# Fitting a minibinder to a sigma-70 region 2 domain

The site on the RNA polymerase sigma-70 region 2 domain-containing protein of Dictyobacter arantiisoli posed a mixed chemical problem. Its helices presented hydrophobic side chains alongside acidic and basic ones, and covering a nonpolar patch can be costly if nearby charges lose their water without finding partners.

Target sequence: MAEEQRGERCGGITTDGKVQLCHYLANDDQVRQLLAVIGSYVSHSGLASTRHEVDDITSAIVSATIVRAFDIVETKYQGQGIHPWLLRIAHGMRNEMQARKQ

Starting minibinder, 93 residues: SKMAAALSLGESVLEAIVDAIEEGGGSPEEIIDAFSSPNGKEVFRQIVLSQLKAIEEDEDDEEEEEELIELAEIAAHLILQIYIYFVRRRAAQ

Predicted structure:
């Protein structure tokens, strides 16, 4: 088994960031925690009128956050910690959704 | 993007499986139990990967194939966790 580079020591931050993102998303407990935090965020935001709407919006924000994270992790991730970094992206997704809400 | 495609495929595949099990009289808990096992997760991941490969042009480039494998794994895992989370949350009401 070949050891992959650890990004904080050897390679570009870009490689380490993608590895950290993939590691985060492969962990059941971390994904569940992300969902819980974003769900609470949606509940307090005024975006949703019903519980079903909270669930739908939470799922949409999480999916959009992950798409964006993969698009930019190699160029924008600076080692802040994956969890807080994803929440920052999710905050941006919420703002975008508020601008589009009927 | 390839991640957006992988997530869309994962959602569609899971929806079809859920529909089939419910038509057979299965419950959300039975679906969760099946996909809580390593075998169930692996089968779902392989279906997502197969469909993602069918959509994306597949080259003899190990980097591209490795990317699709990684995307399918992440998408399959994420879609399952979203489903499980909301099923369990609604059951607790």
């Amino acid at each position: 088994m070949a050891e992959e580079q650890r990004g904080e020591r050897c390679g570009g931050i870009t490689t380490d960031g993608k590895v950290q993102l993939c590691h985060y998303l492969a962990n059941d407990d971390q994904v569940r925690q992300l969902l819980a935090v974003i769900g609470s965020y949606v509940s307090h935001s005024g975006l949703a009128s019903t519980r079903h709407e909270v669930d739908d919006i939470t799922s949409a924000i999480v999916s959009a956050t992950i798409v964006r994270a993969f698009d930019i992790v190699e160029t924008k991730y600076q080692g802040q910690g994956i969890h807080p970094w994803l929440l920052r992206i999710a905050h941006g997704m919420r703002n975008e959704m508020q601008a589009r809400k009927q | 993007s390839k991640m957006a495609a992988a997530l869309s495929l994962g959602e569609s595949v899971l929806e079809a499986i859920v529909d089939a099990i419910e038509e057979g009289g299965g419950s959300p808990e039975e679906i969760i139990d099946a996909f809580s096992s390593p075998n169930g997760k692996e089968v779902f991941r392989q279906i997502v990967l197969s469909q993602l490969k069918a959509i994306e042009e597949d080259e003899d480039d190990e980097e591209e194939e490795e990317e699709l494998i990684e995307l399918a794994e992440i998408a399959a895992h994420l879609i399952l966790q979203i489903y499980i989370y909301f099923v369990r949350r609604r059951a607790a009401q």

At the start, binder helix 1 lay against target Ser63, Val67 and Phe70, while binder helix 4 ran from target Cys22 past Leu35 to Asp55. Each design was made from the template, meaning the best design so far, and compared with it. Mutations always refer to the binder. All structures and binding effects described here were predicted by computation, and none was measured.

## 1. p.Gln81Leu

Binder Gln81, in helix 4, only grazed target Asp28, Val31 and Leu35. With leucine, the design ranked far higher and became the template. Leu81 rested against target Asp28, Val31 and Arg32, and binder Leu78 gained contact with target Leu25. Closer packing probably helped in this background, although that need not mean leucine alone could supply it.

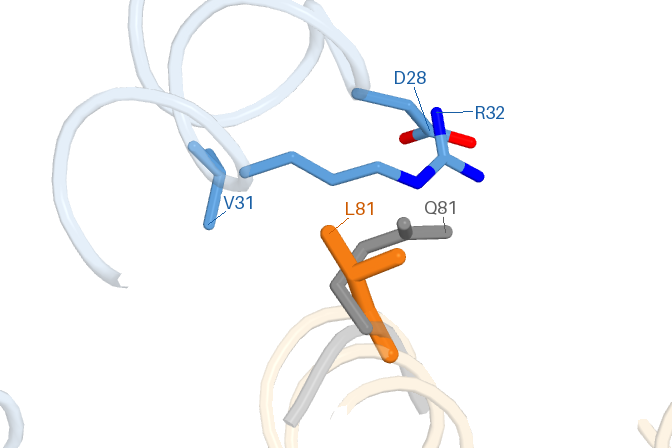
The p.Gln81Leu site, with the old side chain in gray, the new one in orange, and target Asp28, Val31 and Arg32 in blue. Here and below, any dashes link polar atoms that lie close in one sampled model; the text goes by what most predictions agree on, which may be fewer bonds.

## 2. p.Ile69Glu + p.His77Asn + p.Phe86Arg

In helix 4, Ile69 had no lasting target contact, His77 hydrogen-bonded to target Asp28, and Phe86 lay against target Leu35, Asp55, Thr58 and Ser59. Predicted binding was stronger, and all three mutations were carried forward.

Arg86 formed a salt bridge with target Asp56 and hydrogen bonds to target Ser59 and the Asp55 backbone. Asn77 kept the bond to Asp28, while Glu69 stayed out of contact. Arginine plausibly suited this acidic, polar patch better than a phenyl ring, but its contribution was not isolated.

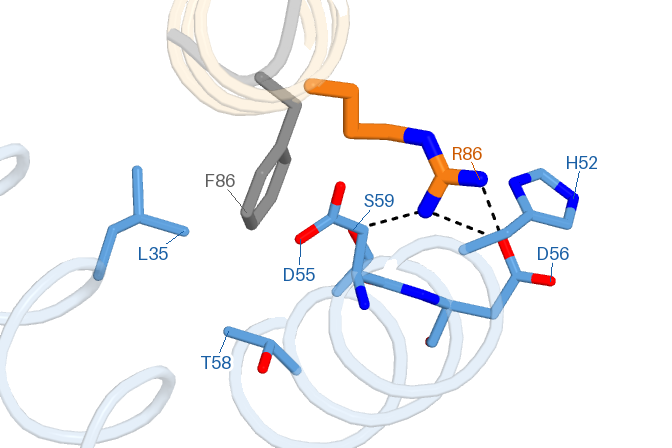
The p.Phe86Arg site beside target Asp55, Asp56 and Ser59.

## 3. p.Met3Arg + p.Ala4Tyr + p.Arg89Ser

In helix 1, Met3 touched target Ile66, Val67 and Phe70, and Ala4 touched Val67. Arg89, in helix 4, formed a salt bridge with target Asp55 beside target Arg51. The design ranked far lower and was dropped. No reliable binding arrangement emerged, so new contacts could not be read. Charge and bulk on a hydrophobic patch, or removal of the salt bridge, were possible causes.

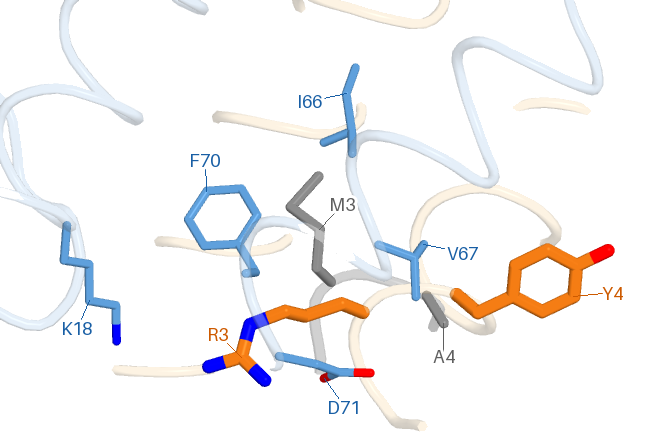
The p.Met3Arg + p.Ala4Tyr sites with target Ile66, Val67 and Phe70.

## 4. p.Glu70Ser + p.Leu81Gln + p.Ile82Thr

Along helix 4, Glu70 brushed target Cys22, Leu81 met target Asp28 and Val31, and Ile82 met target Leu35 and Ser59. The ranking was essentially unchanged, and the template stayed.

Ser70 and Thr82 made only light contact, and binder Asn77 lost its hydrogen bond, while binder Leu78 reached target Val62. Gln81 now packed against Asp28 and Val31, which may explain why reversing the first mutation was tolerated in this setting.

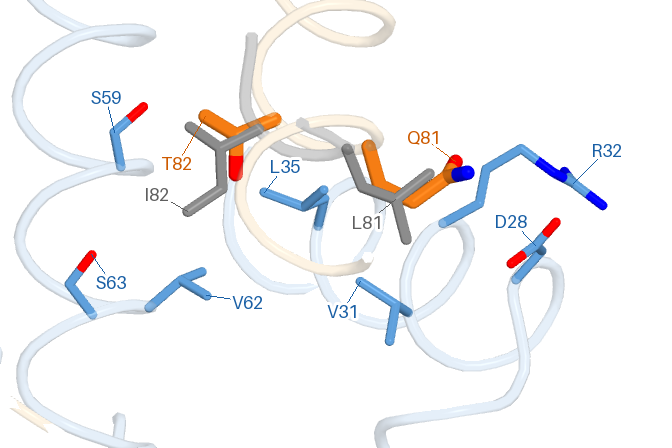
The p.Leu81Gln + p.Ile82Thr sites with target Asp28, Val31, Leu35 and Ser59.

## 5. p.Glu63Pro + p.Asn77Val + p.Gln93Asn

Glu63, in helix 4, had no stable target partner. Asn77 hydrogen-bonded to target Asp28, and the terminal Gln93 skimmed target Arg51. This combination ranked far below the template, and the binder could not be placed with confidence. Proline may have disturbed the helix, and a valine side chain cannot hydrogen-bond, but neither effect was tested alone.

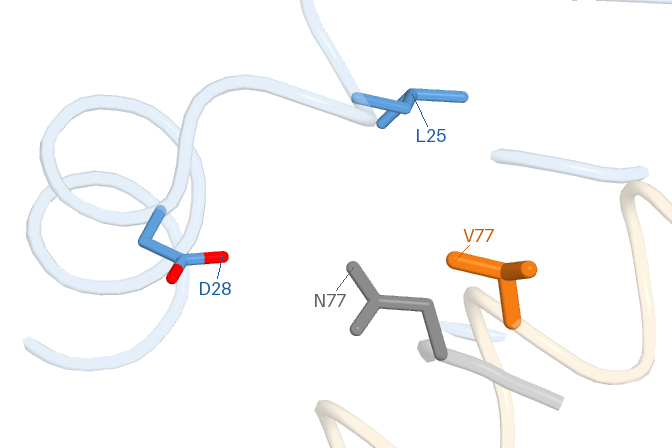
The p.Asn77Val site near target Leu25 and Asp28.

## 6. p.Arg86Phe + p.Arg89Ala + p.Gln93Ser

Binder Arg86 and Arg89 formed salt bridges with target Asp56 and Asp55, respectively, and Gln93 lightly touched target Arg51. The modelled interface deteriorated sharply. Phe86 still lay against Asp55 and target Ser59, Ala89 scarcely reached Arg51, and Ser93 lost contact. Leaving both aspartates without their arginine partners was the likeliest cause.

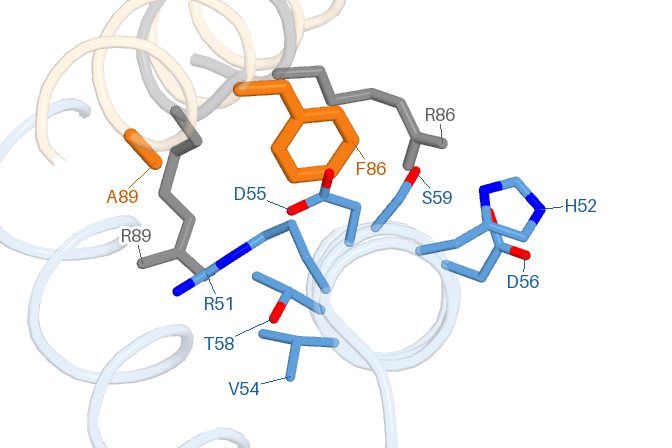
The p.Arg86Phe + p.Arg89Ala sites with target Arg51, Asp55, Asp56 and Ser59.

## 7. p.Glu63Ser

Binder Glu63 made no persistent contact with the target. Predicted binding stayed about the same, and the template was retained. Ser63 also found no partner, consistent with a position outside the interface.

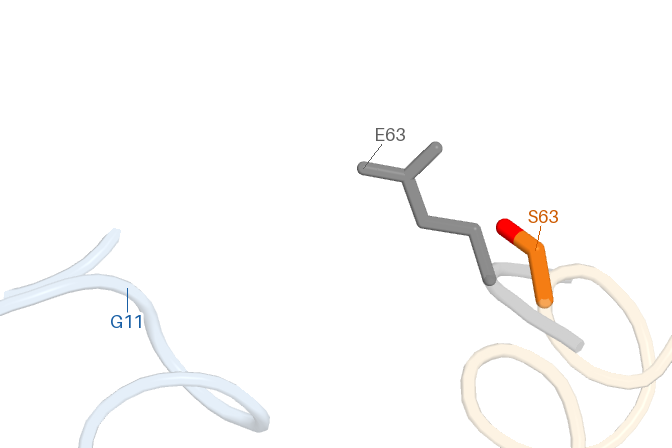
The p.Glu63Ser site with target Gly11.

## 8. p.Leu7Ile

Leu7, in helix 1, rested on target Ser63. The design ranked about level with the template and was not adopted. Ile7 only brushed target Ser63 and Val67, and binder Met3 lost contact with target Ile66. This part of the interface apparently tolerated somewhat looser packing.

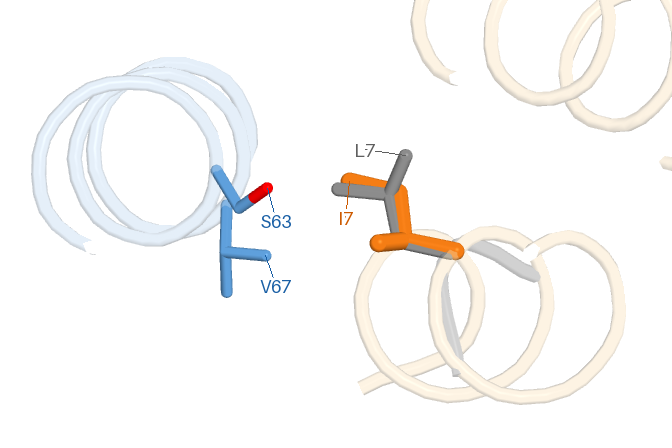
The p.Leu7Ile site beside target Ser63 and Val67.

## 9. p.Glu66Lys + p.Leu78Val + p.Tyr85Arg

In helix 4, Glu66 had no regular target contact, Leu78 touched target Ile66, and Tyr85 lay on target Leu35 and Thr58. The modelled interaction got stronger, making this design the template.

Arg85 kept the Leu35 contact and added a salt bridge to target Asp55. Val78 touched target Val31 and Ile66, Lys66 remained unpartnered, and binder Asn77 lost its bond to target Asp28. Arginine, with a hydrocarbon stem and charged tip, seemed suited to the boundary between nonpolar and acidic surface, though the gain belonged to the mutations jointly.

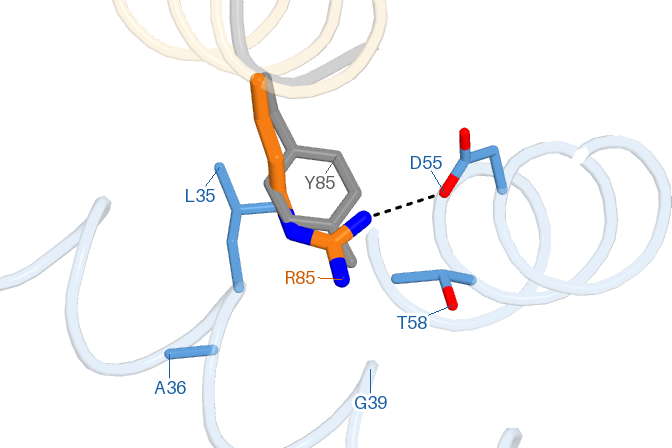
The p.Tyr85Arg site with target Leu35, Asp55 and Thr58.

## 10. p.Arg85Ala

Binder Arg85 spanned target Leu35 and Asp55. With alanine, predicted binding was weaker. Ala85 reached neither, and binder Arg86 lost its salt bridge to target Asp56. Binder Arg90 paired with Asp55, apparently without making up the loss. This single mutation supported a contribution from the Arg85 side chain, which was retained.

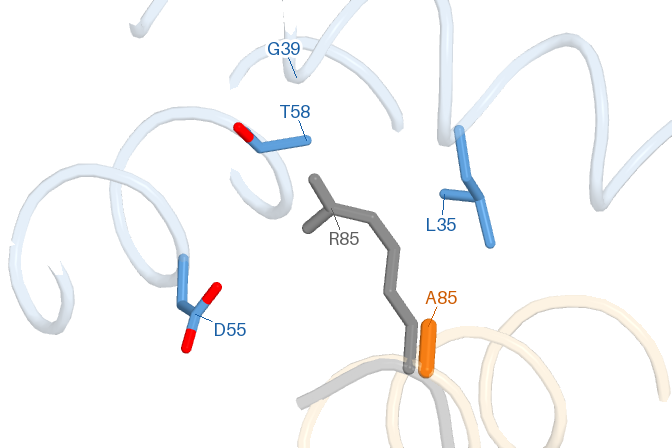
The p.Arg85Ala site with target Leu35 and Asp55.

## 11. p.Ile74Val + p.Arg85Ile + p.Arg89Glu

Ile74, in helix 4, sat among target Cys22, Leu25 and Phe70, while Arg85 and Arg89 both paired with target Asp55. The design ranked far lower. Val74 kept the same neighbours, and Ile85 held target Leu35 without the salt bridge. Glu89 paired with target Arg51 but brought negative charge close to Asp55. The altered charges probably mattered more than the shortened side chain at position 74.

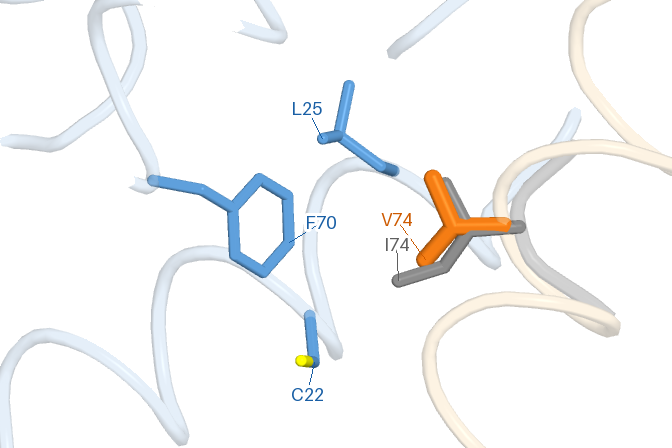
The p.Ile74Val site among target Cys22, Leu25 and Phe70.

## 12. p.Glu67Gln + p.Ile82Tyr + p.Arg85His

In helix 4, Glu67 formed a salt bridge with target Lys18, Ile82 touched target Leu35 and Ser59, and Arg85 paired with target Asp55. The modelled interaction got much weaker.

Both salt bridges disappeared, as did that between binder Arg86 and target Asp56. Tyr82 hydrogen-bonded to the Asp55 backbone, His85 lay on target Leu35 and Ala36, and binder Arg90 paired with Asp55. These gains seemingly could not replace the lost charge pairs.

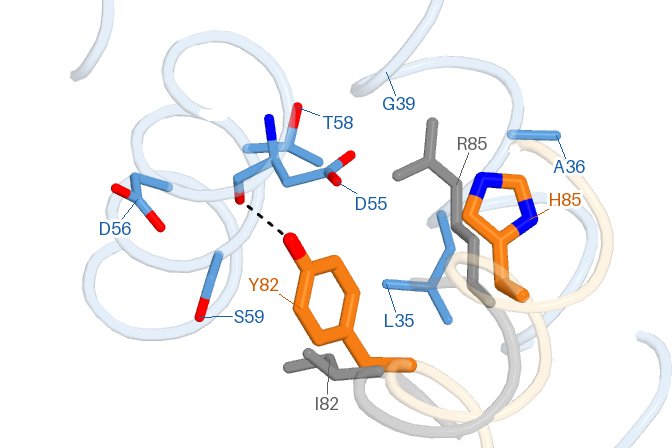
The p.Ile82Tyr + p.Arg85His sites with target Leu35, Ala36, Asp55 and Ser59.

## 13. p.Ser1Arg + p.Ile74Tyr + p.Gln93Trp

At the binder's ends, Ser1 grazed target Val67 and Asp71, and Gln93 rested on target Arg51. Ile74 nestled against target Cys22, Leu25 and Phe70. The design ranked far below the template and yielded no dependable model of the complex. Tyrosine may have been too large at position 74, but there were no contacts to confirm this.

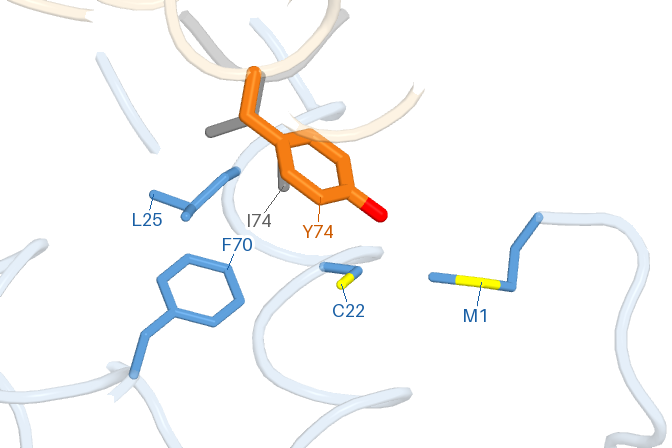
The p.Ile74Tyr site with target Cys22, Leu25 and Phe70.

## 14. p.Leu81Met

Binder Leu81 lay against target Asp28, Val31 and Arg32. Predicted binding hardly changed, so leucine stayed. Met81 touched the same residues, suggesting that a flexible nonpolar side chain of similar size could do the same work.

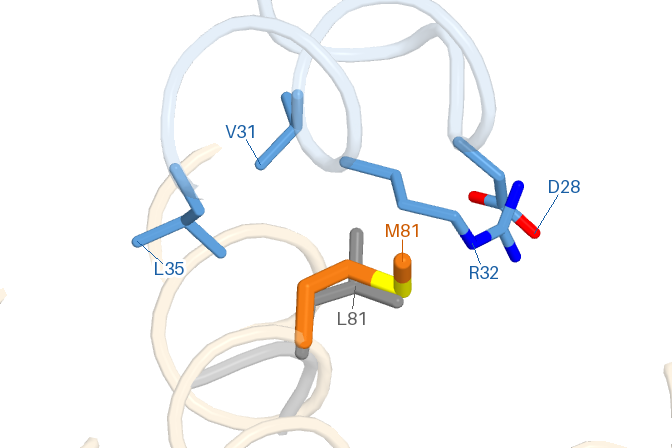
The p.Leu81Met site beside target Asp28, Val31 and Arg32.

## 15. p.Ala4Ser + p.Glu73Val + p.Asn77Glu

Binder Ala4 touched target Val67. In helix 4, Glu73 skimmed target Ala26, and Asn77 now hydrogen-bonded to the backbone of target Leu25. The modelled interface deteriorated. Ser4 kept its contact and Val73 had none, while Glu77 lost the hydrogen bond and sat near target Asp28. Repulsion between these carboxylates was a plausible cause, though not separately tested.

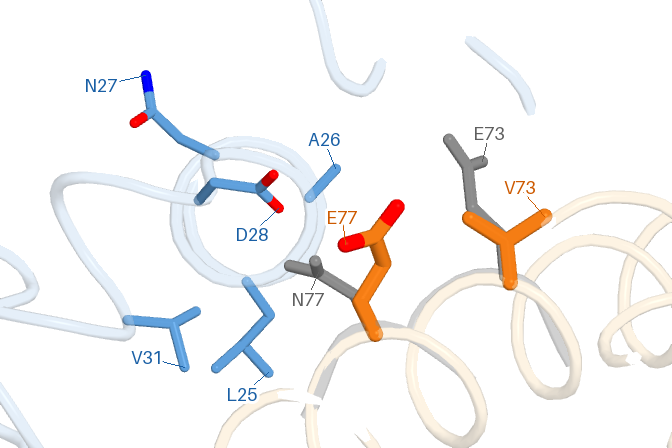
The p.Glu73Val + p.Asn77Glu sites with target Leu25, Ala26 and Asp28.

## 16. p.Glu67Asp + p.Glu70Arg + p.Arg89Phe

Binder Glu67 paired with target Lys18, Glu70 touched target Cys22, and Arg89 engaged target Asp55 and the Arg51 backbone. The design ranked lower.

Asp67 kept its salt bridge, and Arg70 touched target Cys10 and Cys22. Phe89 retained the backbone hydrogen bond but could not pair with Asp55. Binder Arg86 and Arg90 did so instead, with Arg86 giving up its bonds to target Asp56 and Ser59. This rearrangement may have accounted for the decline.

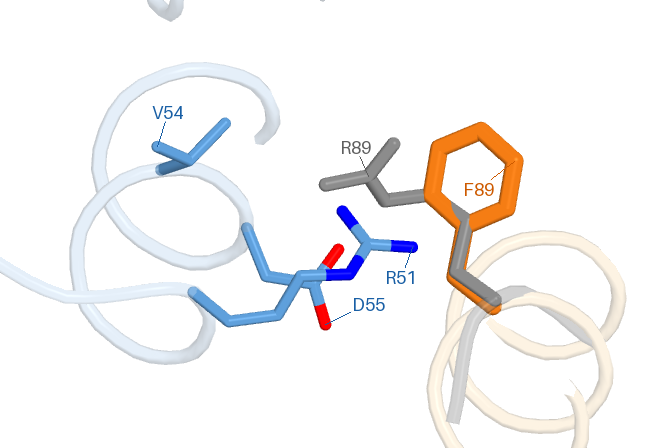
The p.Arg89Phe site with target Arg51, Val54 and Asp55.

## 17. p.Leu81His

In the template, Leu81 covered target Asp28, Val31 and Arg32. The modelled interaction was about as strong with histidine, which was not carried forward. His81 still touched Asp28 and Val31, and a new hydrogen bond to Asp28 perhaps offset the lost packing against Arg32.

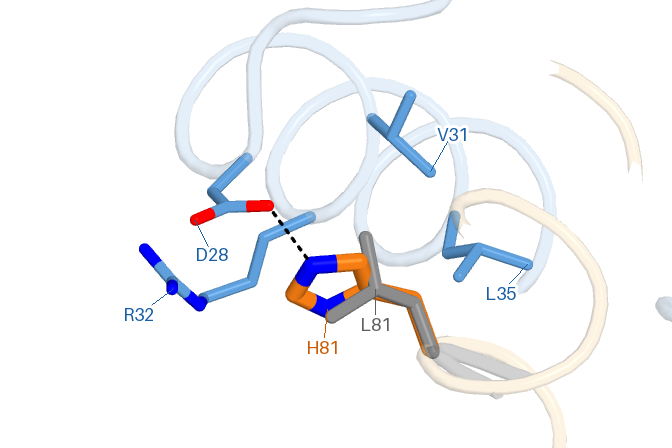
The p.Leu81His site near target Asp28, Val31 and Arg32.

## 18. p.Ile82His

Binder Ile82 sat against target Leu35 and Ser59. Predicted binding was weaker, and the template stood. His82 kept both contacts, but binder Arg85 lost its salt bridge to target Asp55, and binder Arg86 lost its bonds to target Asp56 and Ser59. A ring here may have displaced the neighbouring arginines, consistent with the poor tyrosine design and the tolerated threonine design.

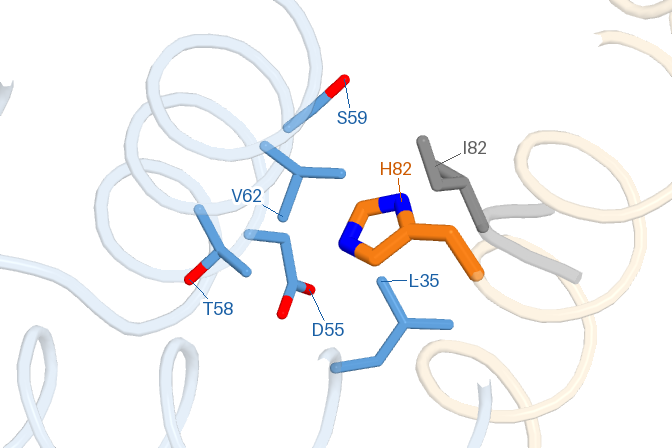
The p.Ile82His site with target Leu35, Asp55 and Ser59.

## The final template

Design 9 was the best overall, ranking far above the start with a confidently predicted interface. It carried p.Glu66Lys + p.Ile69Glu + p.His77Asn + p.Leu78Val + p.Gln81Leu + p.Tyr85Arg + p.Phe86Arg.

Final sequence: SKMAAALSLGESVLEAIVDAIEEGGGSPEEIIDAFSSPNGKEVFRQIVLSQLKAIEEDEDDEEEEKELEELAEIAANVILLIYIRRVRRRAAQ

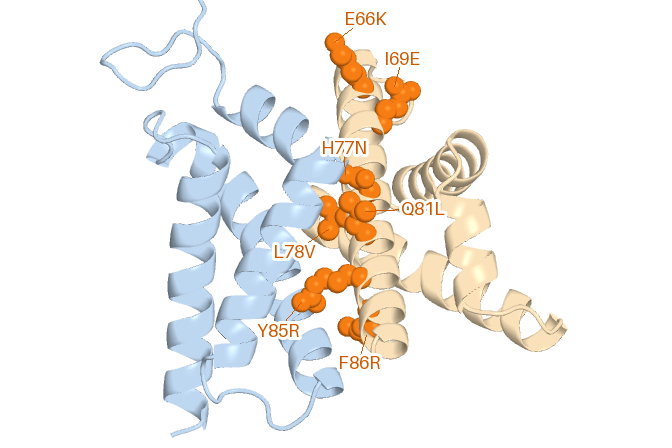
The whole final complex, with the target in pale blue, the binder in pale orange, and side chains that differ from the start as orange spheres.

## What the predictions favored

The predictions favored arginines at binder positions 85, 86 and 89, facing target Asp55 and Asp56. Every design that removed any of them ranked lower, although only Arg85 was tested alone. Elsewhere, the best design paired binder Glu67 with target Lys18 and binder Lys41 with target Asp28, and placed neutral, polar Asn77 against the backbone of target Leu25.

Nonpolar side chains carried the packing. Binder Met3, Ala4 and Leu7 covered the target surface around Ile66, Val67 and Phe70, while binder Ile74, Val78 and Ile82 followed target Leu25, Val31 and Leu35. Binder position 81 seemed to need close contact more than one particular chemistry: leucine gave a large gain, but methionine, histidine and, in one combination, glutamine later ranked alike.

The clearest things to avoid were losing positive charge opposite the target's Asp55 and Asp56 and placing a ring at binder position 82. With less certainty, because the mutations came in groups, the predictions also disfavored acidic residues at binder positions 77 and 89, charge or bulk at 3 and 4, a large aromatic at 74, and proline in helix 4.